Researcher: The target is bacteriohemerythrin from Aneurinibacillus: MSEEITKVEFTDDLYTGIEFVDDQHRQLIDRINMLLDAIQQNDEEFIEDTVGYVLQYTLFHFKSEENVMMRSLYEEFEMHRDQHSIFIKKMFALKMEIEESGITQALVQTLKKELLEWLIMHIQVQDKKLASIEMEAHL

The starting minibinder is: RRFRELLRMLYDMFLRAFDAFDYERARARREGLGEEFVEKMMDEFFDMLIELNRQFNELKRLARKAR

The two are predicted to dock like this:
Amino acid sequence: MSEEITKVEFTDDLYTGIEFVDDQHRQLIDRINMLLDAIQQNDEEFIEDTVGYVLQYTLFHFKSEENVMMRSLYEEFEMHRDQHSIFIKKMFALKMEIEESGITQALVQTLKKELLEWLIMHIQVQDKKLASIEMEAHL
Amino acid sequence: RRFRELLRMLYDMFLRAFDAFDYERARARREGLGEEFVEKMMDEFFDMLIELNRQFNELKRLARKAR
Repeated sequence: MSEEITKVEFTDDLYTGIEFVDDQHRQLIDRINMLLDAIQQNDEEFIEDTVGYVLQYTLFHFKSEENVMMRSLYEEFEMHRDQHSIFIKKMFALKMEIEESGITQALVQTLKKELLEWLIMHIQVQDKKLASIEMEAHL
Repeated sequence: RRFRELLRMLYDMFLRAFDAFDYERARARREGLGEEFVEKMMDEFFDMLIELNRQFNELKRLARKAR
């Protein structure tokens, strides 16, 4: 059921061949790894800071992604955007939970399982699919 | 506690604004108000979200320093 992730590697599965997408994926993975390091160190201030860093870059990445979907008339745009909206709301809810209840073990598990694992899978599956569509549009 | 209450109030306002934006963005696209208009709506909304997160992070950092 639960495997504990401690580090994410930028592997061939994450490469799209589109330079700006791959650059954004590297930056996002770096921030995810910072957060995993903060969790491993059990450093509450570092965890709070890196949650903020992950969300900051995620918003930037989602903005870029949605612009590509609009330009390409991507058929699943509404579904893809709905997934982005849900994740953004969950991240802000997590930030409020930290403020109101502090960092608990339950919160750390939610962060790892429901947010970080989702974000990694989103990059691997949905963004590669979108990159294929972008390449076709240029041909 | 007043600081925490302020953050809660801002968060509640954020959620209502977020849901309203999602509704209005979807409606604008459905009614064919133009891709350029919808793109501008989305860009401005994301810029607002990015700034909101930055301000939230800064307020929490200031609260930590006040401890």

Modeller: All structures here are modelled, so read every effect on binding as a prediction, not a measurement.

Researcher: The first step is F3W, where binder helix 1 grazes the target's E99. Gain, loss, or wash?

Modeller: A predicted wash. W3 finds no lasting contact, so the extra bulk probably goes unused. The starting design remains the current lead.

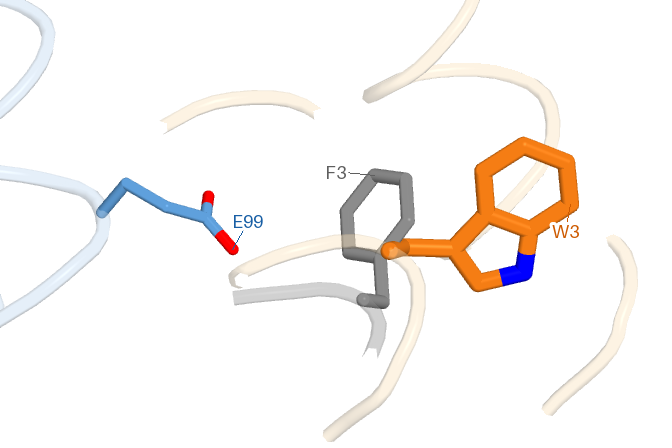
F3W near target E99, with the old side chain gray, the new one orange and target residues blue. The close-ups each come from a single predicted structure, whose polar contacts are dashed; the text counts only contacts that most of the models share.

Researcher: N57, on helix 2, hydrogen-bonds to target K95. Is my colleague right that N57E binds more poorly?

Modeller: No, predicted binding is comparable, so N57 stays. Glutamate forms a salt bridge with K95 but sits near the target's D49, and attraction and repulsion may cancel.

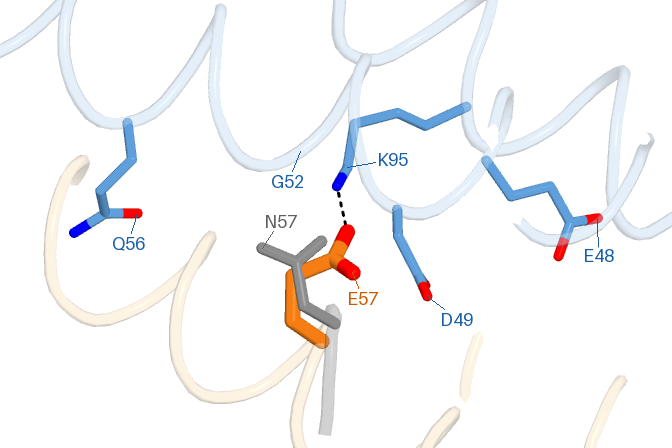
N57E with target E48, D49, G52, Q56 and K95.

Researcher: Next come R29K, F46Q and L49K. R29 touches target F77 and pairs with E78, F46 lies against L59, F62, K63 and E66, and L49 meets L59 and I88. Better or worse?

Modeller: Worse, in the model. K29 still pairs with E78, but Q46 offers only a hydrogen bond to E66, and K49 loses I88. Polar side chains probably cover this largely hydrophobic patch poorly, though no substitution is isolated.

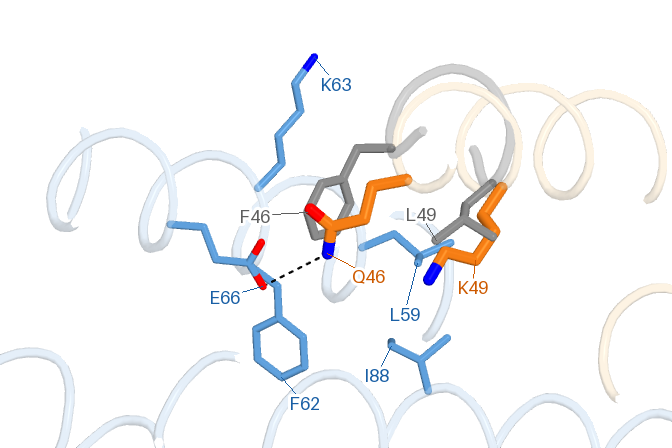
F46Q and L49K with target L59, F62, K63, E66 and I88.

Researcher: Does binding get worse or better with L7I, F46Y and F56I? L7 touches target M96 and E99, F46 fills the patch around L59, and F56 rests on K95 and M96.

Modeller: Most likely neither, by prediction, so none is kept. Y46 holds the ring's contacts, reaches I88 and hydrogen-bonds to E66, while I7 loses M96 and I56 loses its hold altogether. Gains and losses may offset.

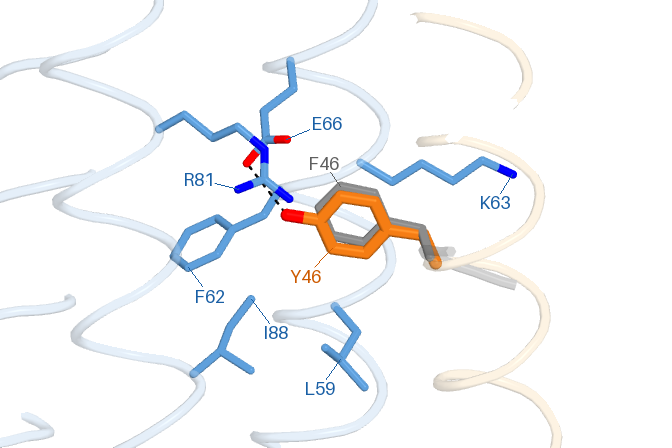
F46Y with target L59, F62, K63, E66, R81 and I88.

Researcher: R61, on helix 2, only brushes target D49. Would R61V make a stronger or weaker binder?

Modeller: Neither; predicted binding is comparable, and R61 stays. Valine makes no stable contact, but there was apparently little to lose.

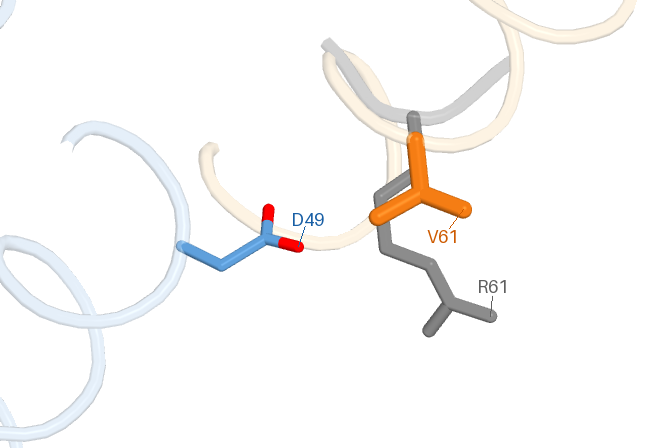
R61V near target D49.

Researcher: R67, at the binder's tail, has no regular partner. Would R67M improve things?

Modeller: Probably not; the prediction looks unchanged, so it isn't kept. Methionine also stays clear of the target.

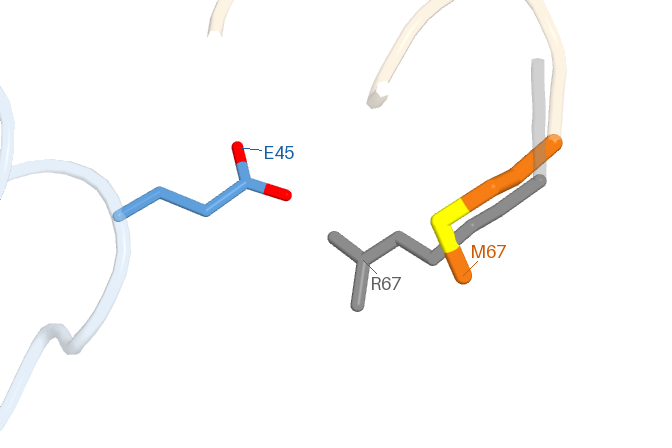
R67M with target E45.

Researcher: Now R8N, F18Q and R25N, all on helix 1. R8 meets target M96 and E100, F18 covers S85, I88 and K89, and R25 pairs with E78 beside R81. Gain, loss, or wash?

Modeller: A predicted loss. The short asparagines give up the salt bridges to E100 and E78, and Q18 hydrogen-bonds to S85 but loses I88. Any of these could contribute.

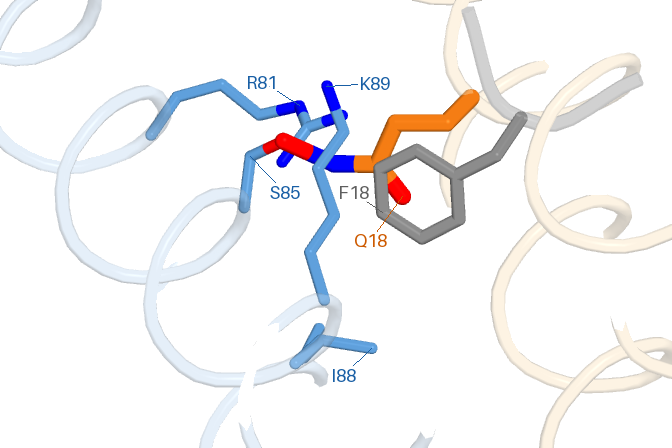
F18Q with target R81, S85, I88 and K89.

Researcher: F14, on helix 1, sits against target F92. My colleague expects F14A to bind more poorly. Do you?

Modeller: No, it is predicted to bind more strongly and becomes the current lead. Alanine still touches F92, and elsewhere binder F21 now meets target R81. A smaller side chain may let the helix settle more comfortably.

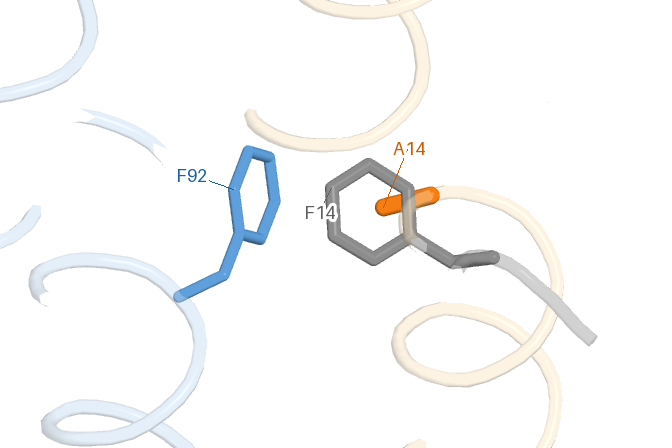
F14A beside target F92.

Researcher: Would F18H, F56Y and R64Y bind better or worse than the current lead? F18 covers target S85, I88 and K89, F56 touches K95 and M96, and R64 sits among E45, E48 and D49.

Modeller: Worse, as modelled. H18 trades I88 and K89 for hydrogen bonds to R81 and S85. Y56 bonds to E99 but leaves M96, and Y64 replaces salt bridges with a hydrogen bond to E48. The new bonds apparently don't repay the lost packing and charge pairing.

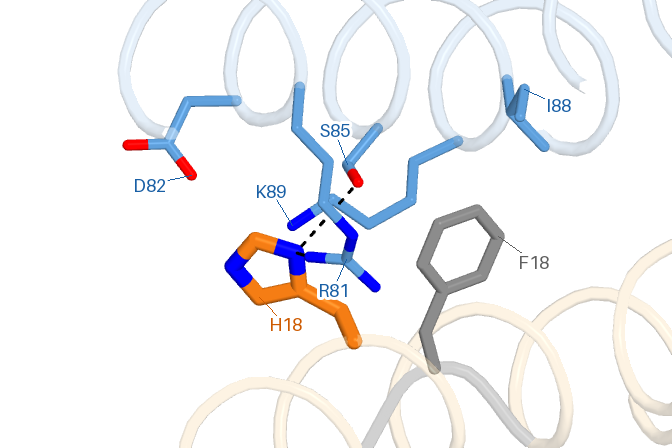
F18H with target R81, D82, S85, I88 and K89.

Researcher: What about F18Y, E39A and F56D? E39 pairs with target R71, while F18 and F56 sit as before. Does binding get worse or better?

Modeller: Much worse, the model suggests. Y18 leaves I88 and K89 for E66 and R81, and A39 touches M70 but cannot pair with R71. D56 pairs with K95, yet abandons M96 and brings negative charge near E99. The damage may be shared.

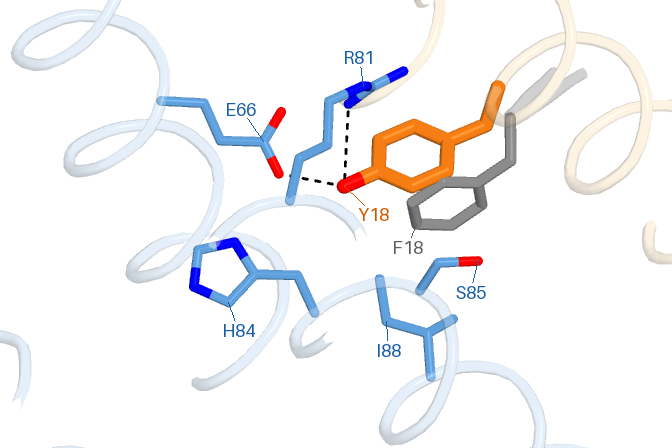
F18Y with target E66, R81, H84, S85 and I88, the old binder overlaid on the new pose.

Researcher: Take L6K, M42L and K60Q. L6 is clear of the target, M42 lies against its E66, N67 and M70, and K60 pairs with E48 and E99. Stronger or weaker?

Modeller: Stronger, by prediction, and all three enter the current lead. K6 stays clear, L42 keeps methionine's partners, and Q60 gives up its salt bridges, while binder R61 gains one with D49. Leucine may fit more firmly, but the contacts don't clearly explain the gain.

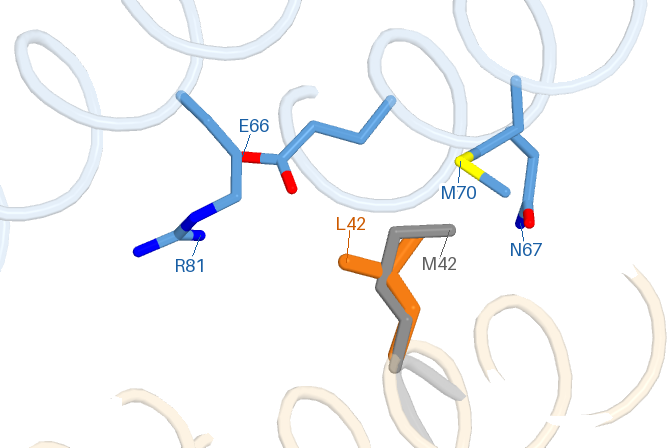
M42L with target E66, N67, M70 and R81.

Researcher: Y11, on helix 1, covers target F92, A93 and M96. Would Y11M make the binder better?

Modeller: Probably not; the prediction looks worse. Methionine touches the same residues, so local contacts leave the loss unexplained, though the distant R61 bridge to D49 disappears.

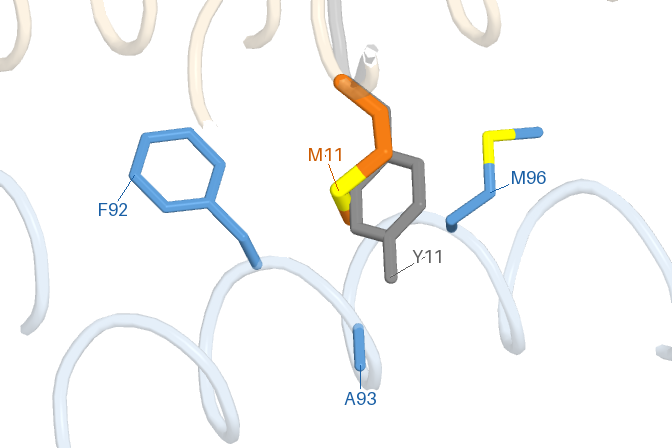
Y11M with target F92, A93 and M96.

Researcher: Next are F18Y, F46V and R54L. F18 still covers target S85, I88 and K89, F46 spans L59, F62, K63 and E66, and R54 skims Q56. Gain, loss, or wash?

Modeller: A large predicted loss. Y18 keeps its partners this time and L54 rests on Q56, but V46 no longer reaches F62 or E66. Valine may underfill that patch, although the other substitutions aren't cleared.

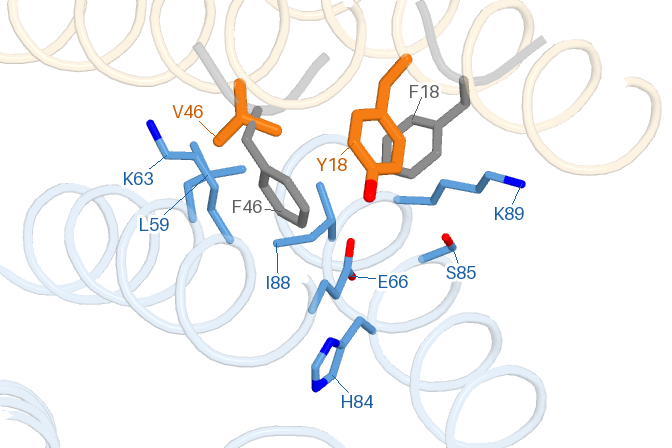
F18Y and F46V with target L59, K63, E66, H84, S85, I88 and K89.

Researcher: Y11 covers target F92, A93 and M96, V38 touches M70, and F46 occupies the L59 patch. Does Y11R with V38H and F46Y bind more poorly, as my colleague thinks?

Modeller: No, predicted binding is stronger, and these join the current lead. R11 still lies on F92 and M96, and H38 on M70. Y46 again adds I88 and a hydrogen bond to E66. That is a plausible source of the gain, but F46Y was earlier part of a neutral set and is never tested alone.

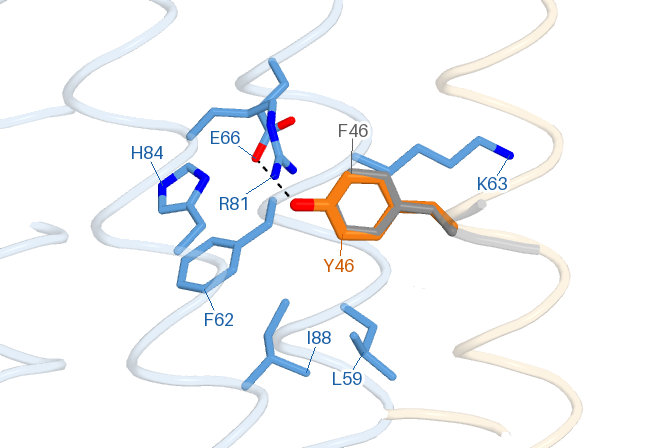
F46Y with target L59, F62, K63, E66, R81, H84 and I88.

Researcher: F21, on helix 1, leans on target R81. Would F21W bind better or worse?

Modeller: Worse, according to the prediction, so it is dropped. Tryptophan touches R81 too and adds no partner. Its larger ring may fit awkwardly, but the contacts don't show why.

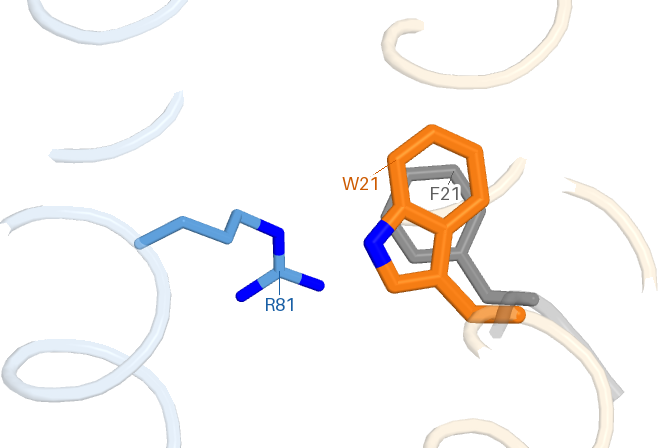
F21W beside target R81.

Researcher: And F21Y, for that same ring against R81? Worse or better?

Modeller: Most likely neither, in the model, so F21 stays. Tyrosine only grazes R81, while binder R25 now lies against it and may compensate.

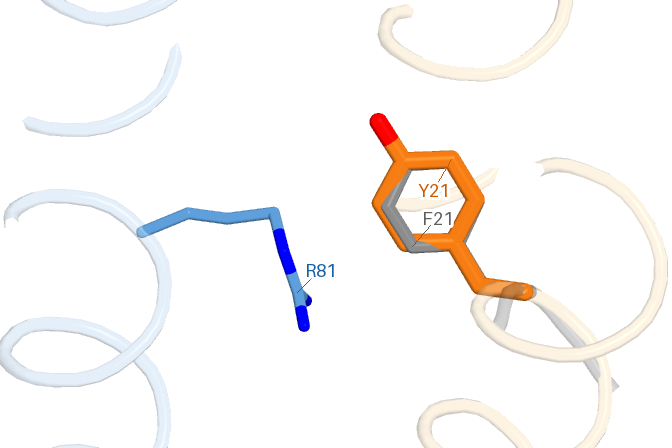
F21Y beside target R81.

Researcher: Consider R8W, A14W and N57K. R8 meets target M96 and E100, A14 touches F92, and N57 sits on G52 and bonds to K95. Stronger or weaker?

Modeller: Predicted to be far weaker. W8 loses the salt bridge, and K57 loses its contacts, perhaps repelled by K95. W14 reaches K89 and F92, but binder R11 comes off F92. Crowding would fit the earlier gain from alanine, though it isn't isolated here.

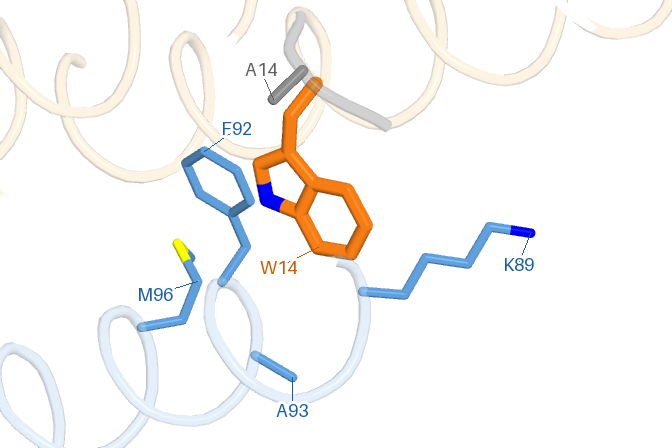
A14W with target K89, F92, A93 and M96.

Researcher: R29 forms a salt bridge with target E78. Would R29K alone make the binder better?

Modeller: Probably not; predicted binding looks unchanged, and R29 stays. Lysine keeps the bridge, so either positive charge seems to serve. That points to F46Q or L49K in the earlier loss.

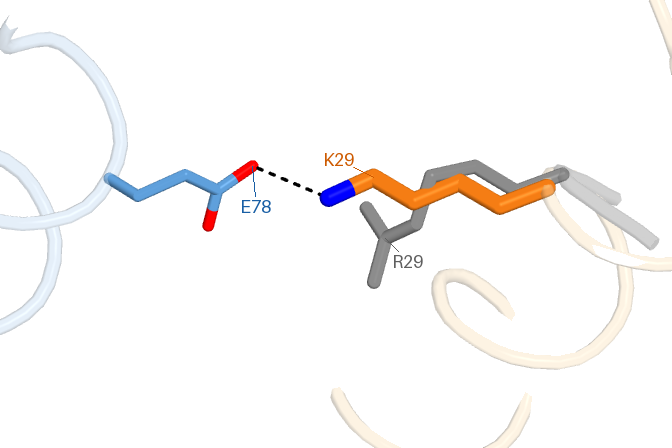
R29K beside target E78.

Researcher: Which design is best overall?

Modeller: The one carrying L6K, Y11R, F14A, V38H, M42L, F46Y and K60Q, predicted to bind far better than the start: RRFREKLRMLRDMALRAFDAFDYERARARREGLGEEFHEKMLDEFYDMLIELNRQFNELQRLARKAR

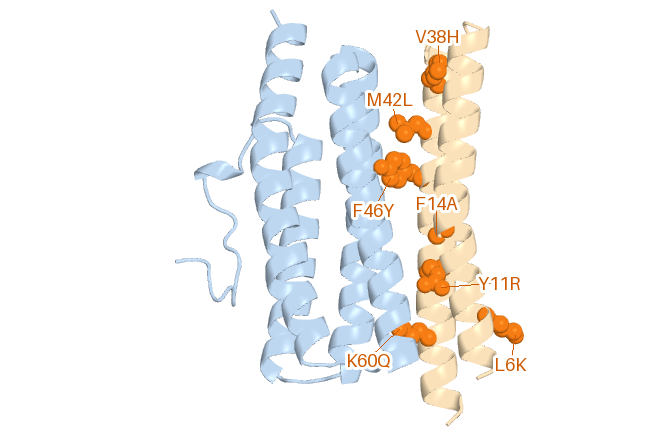
The final complex, with the target pale blue, the binder pale orange and side chains that differ from the start as orange spheres.

Researcher: What does this target want from a binder?

Modeller: The predictions favor hydrophobic cover across its helices, with polar partners around it. Binder position 46 suits an aromatic ring over target L59 and F62, with tyrosine also bonding to E66. Binder L42, L49 and I50 extend that cover, and F18 lies over I88; every set replacing F18 fared worse. Facing target F92, the clearest single lesson is to keep position 14 small.

Around these, the favored design keeps binder N53 and N57 bonding to target K95, D47 pairing with K63, and positive side chains at 8, 25, 29 and 64 facing acidic residues. The predictions argue against methionine at 11 and tryptophan at 21 and, less directly, against bulk at 14, valine or glutamine at 46, and aspartate at 56.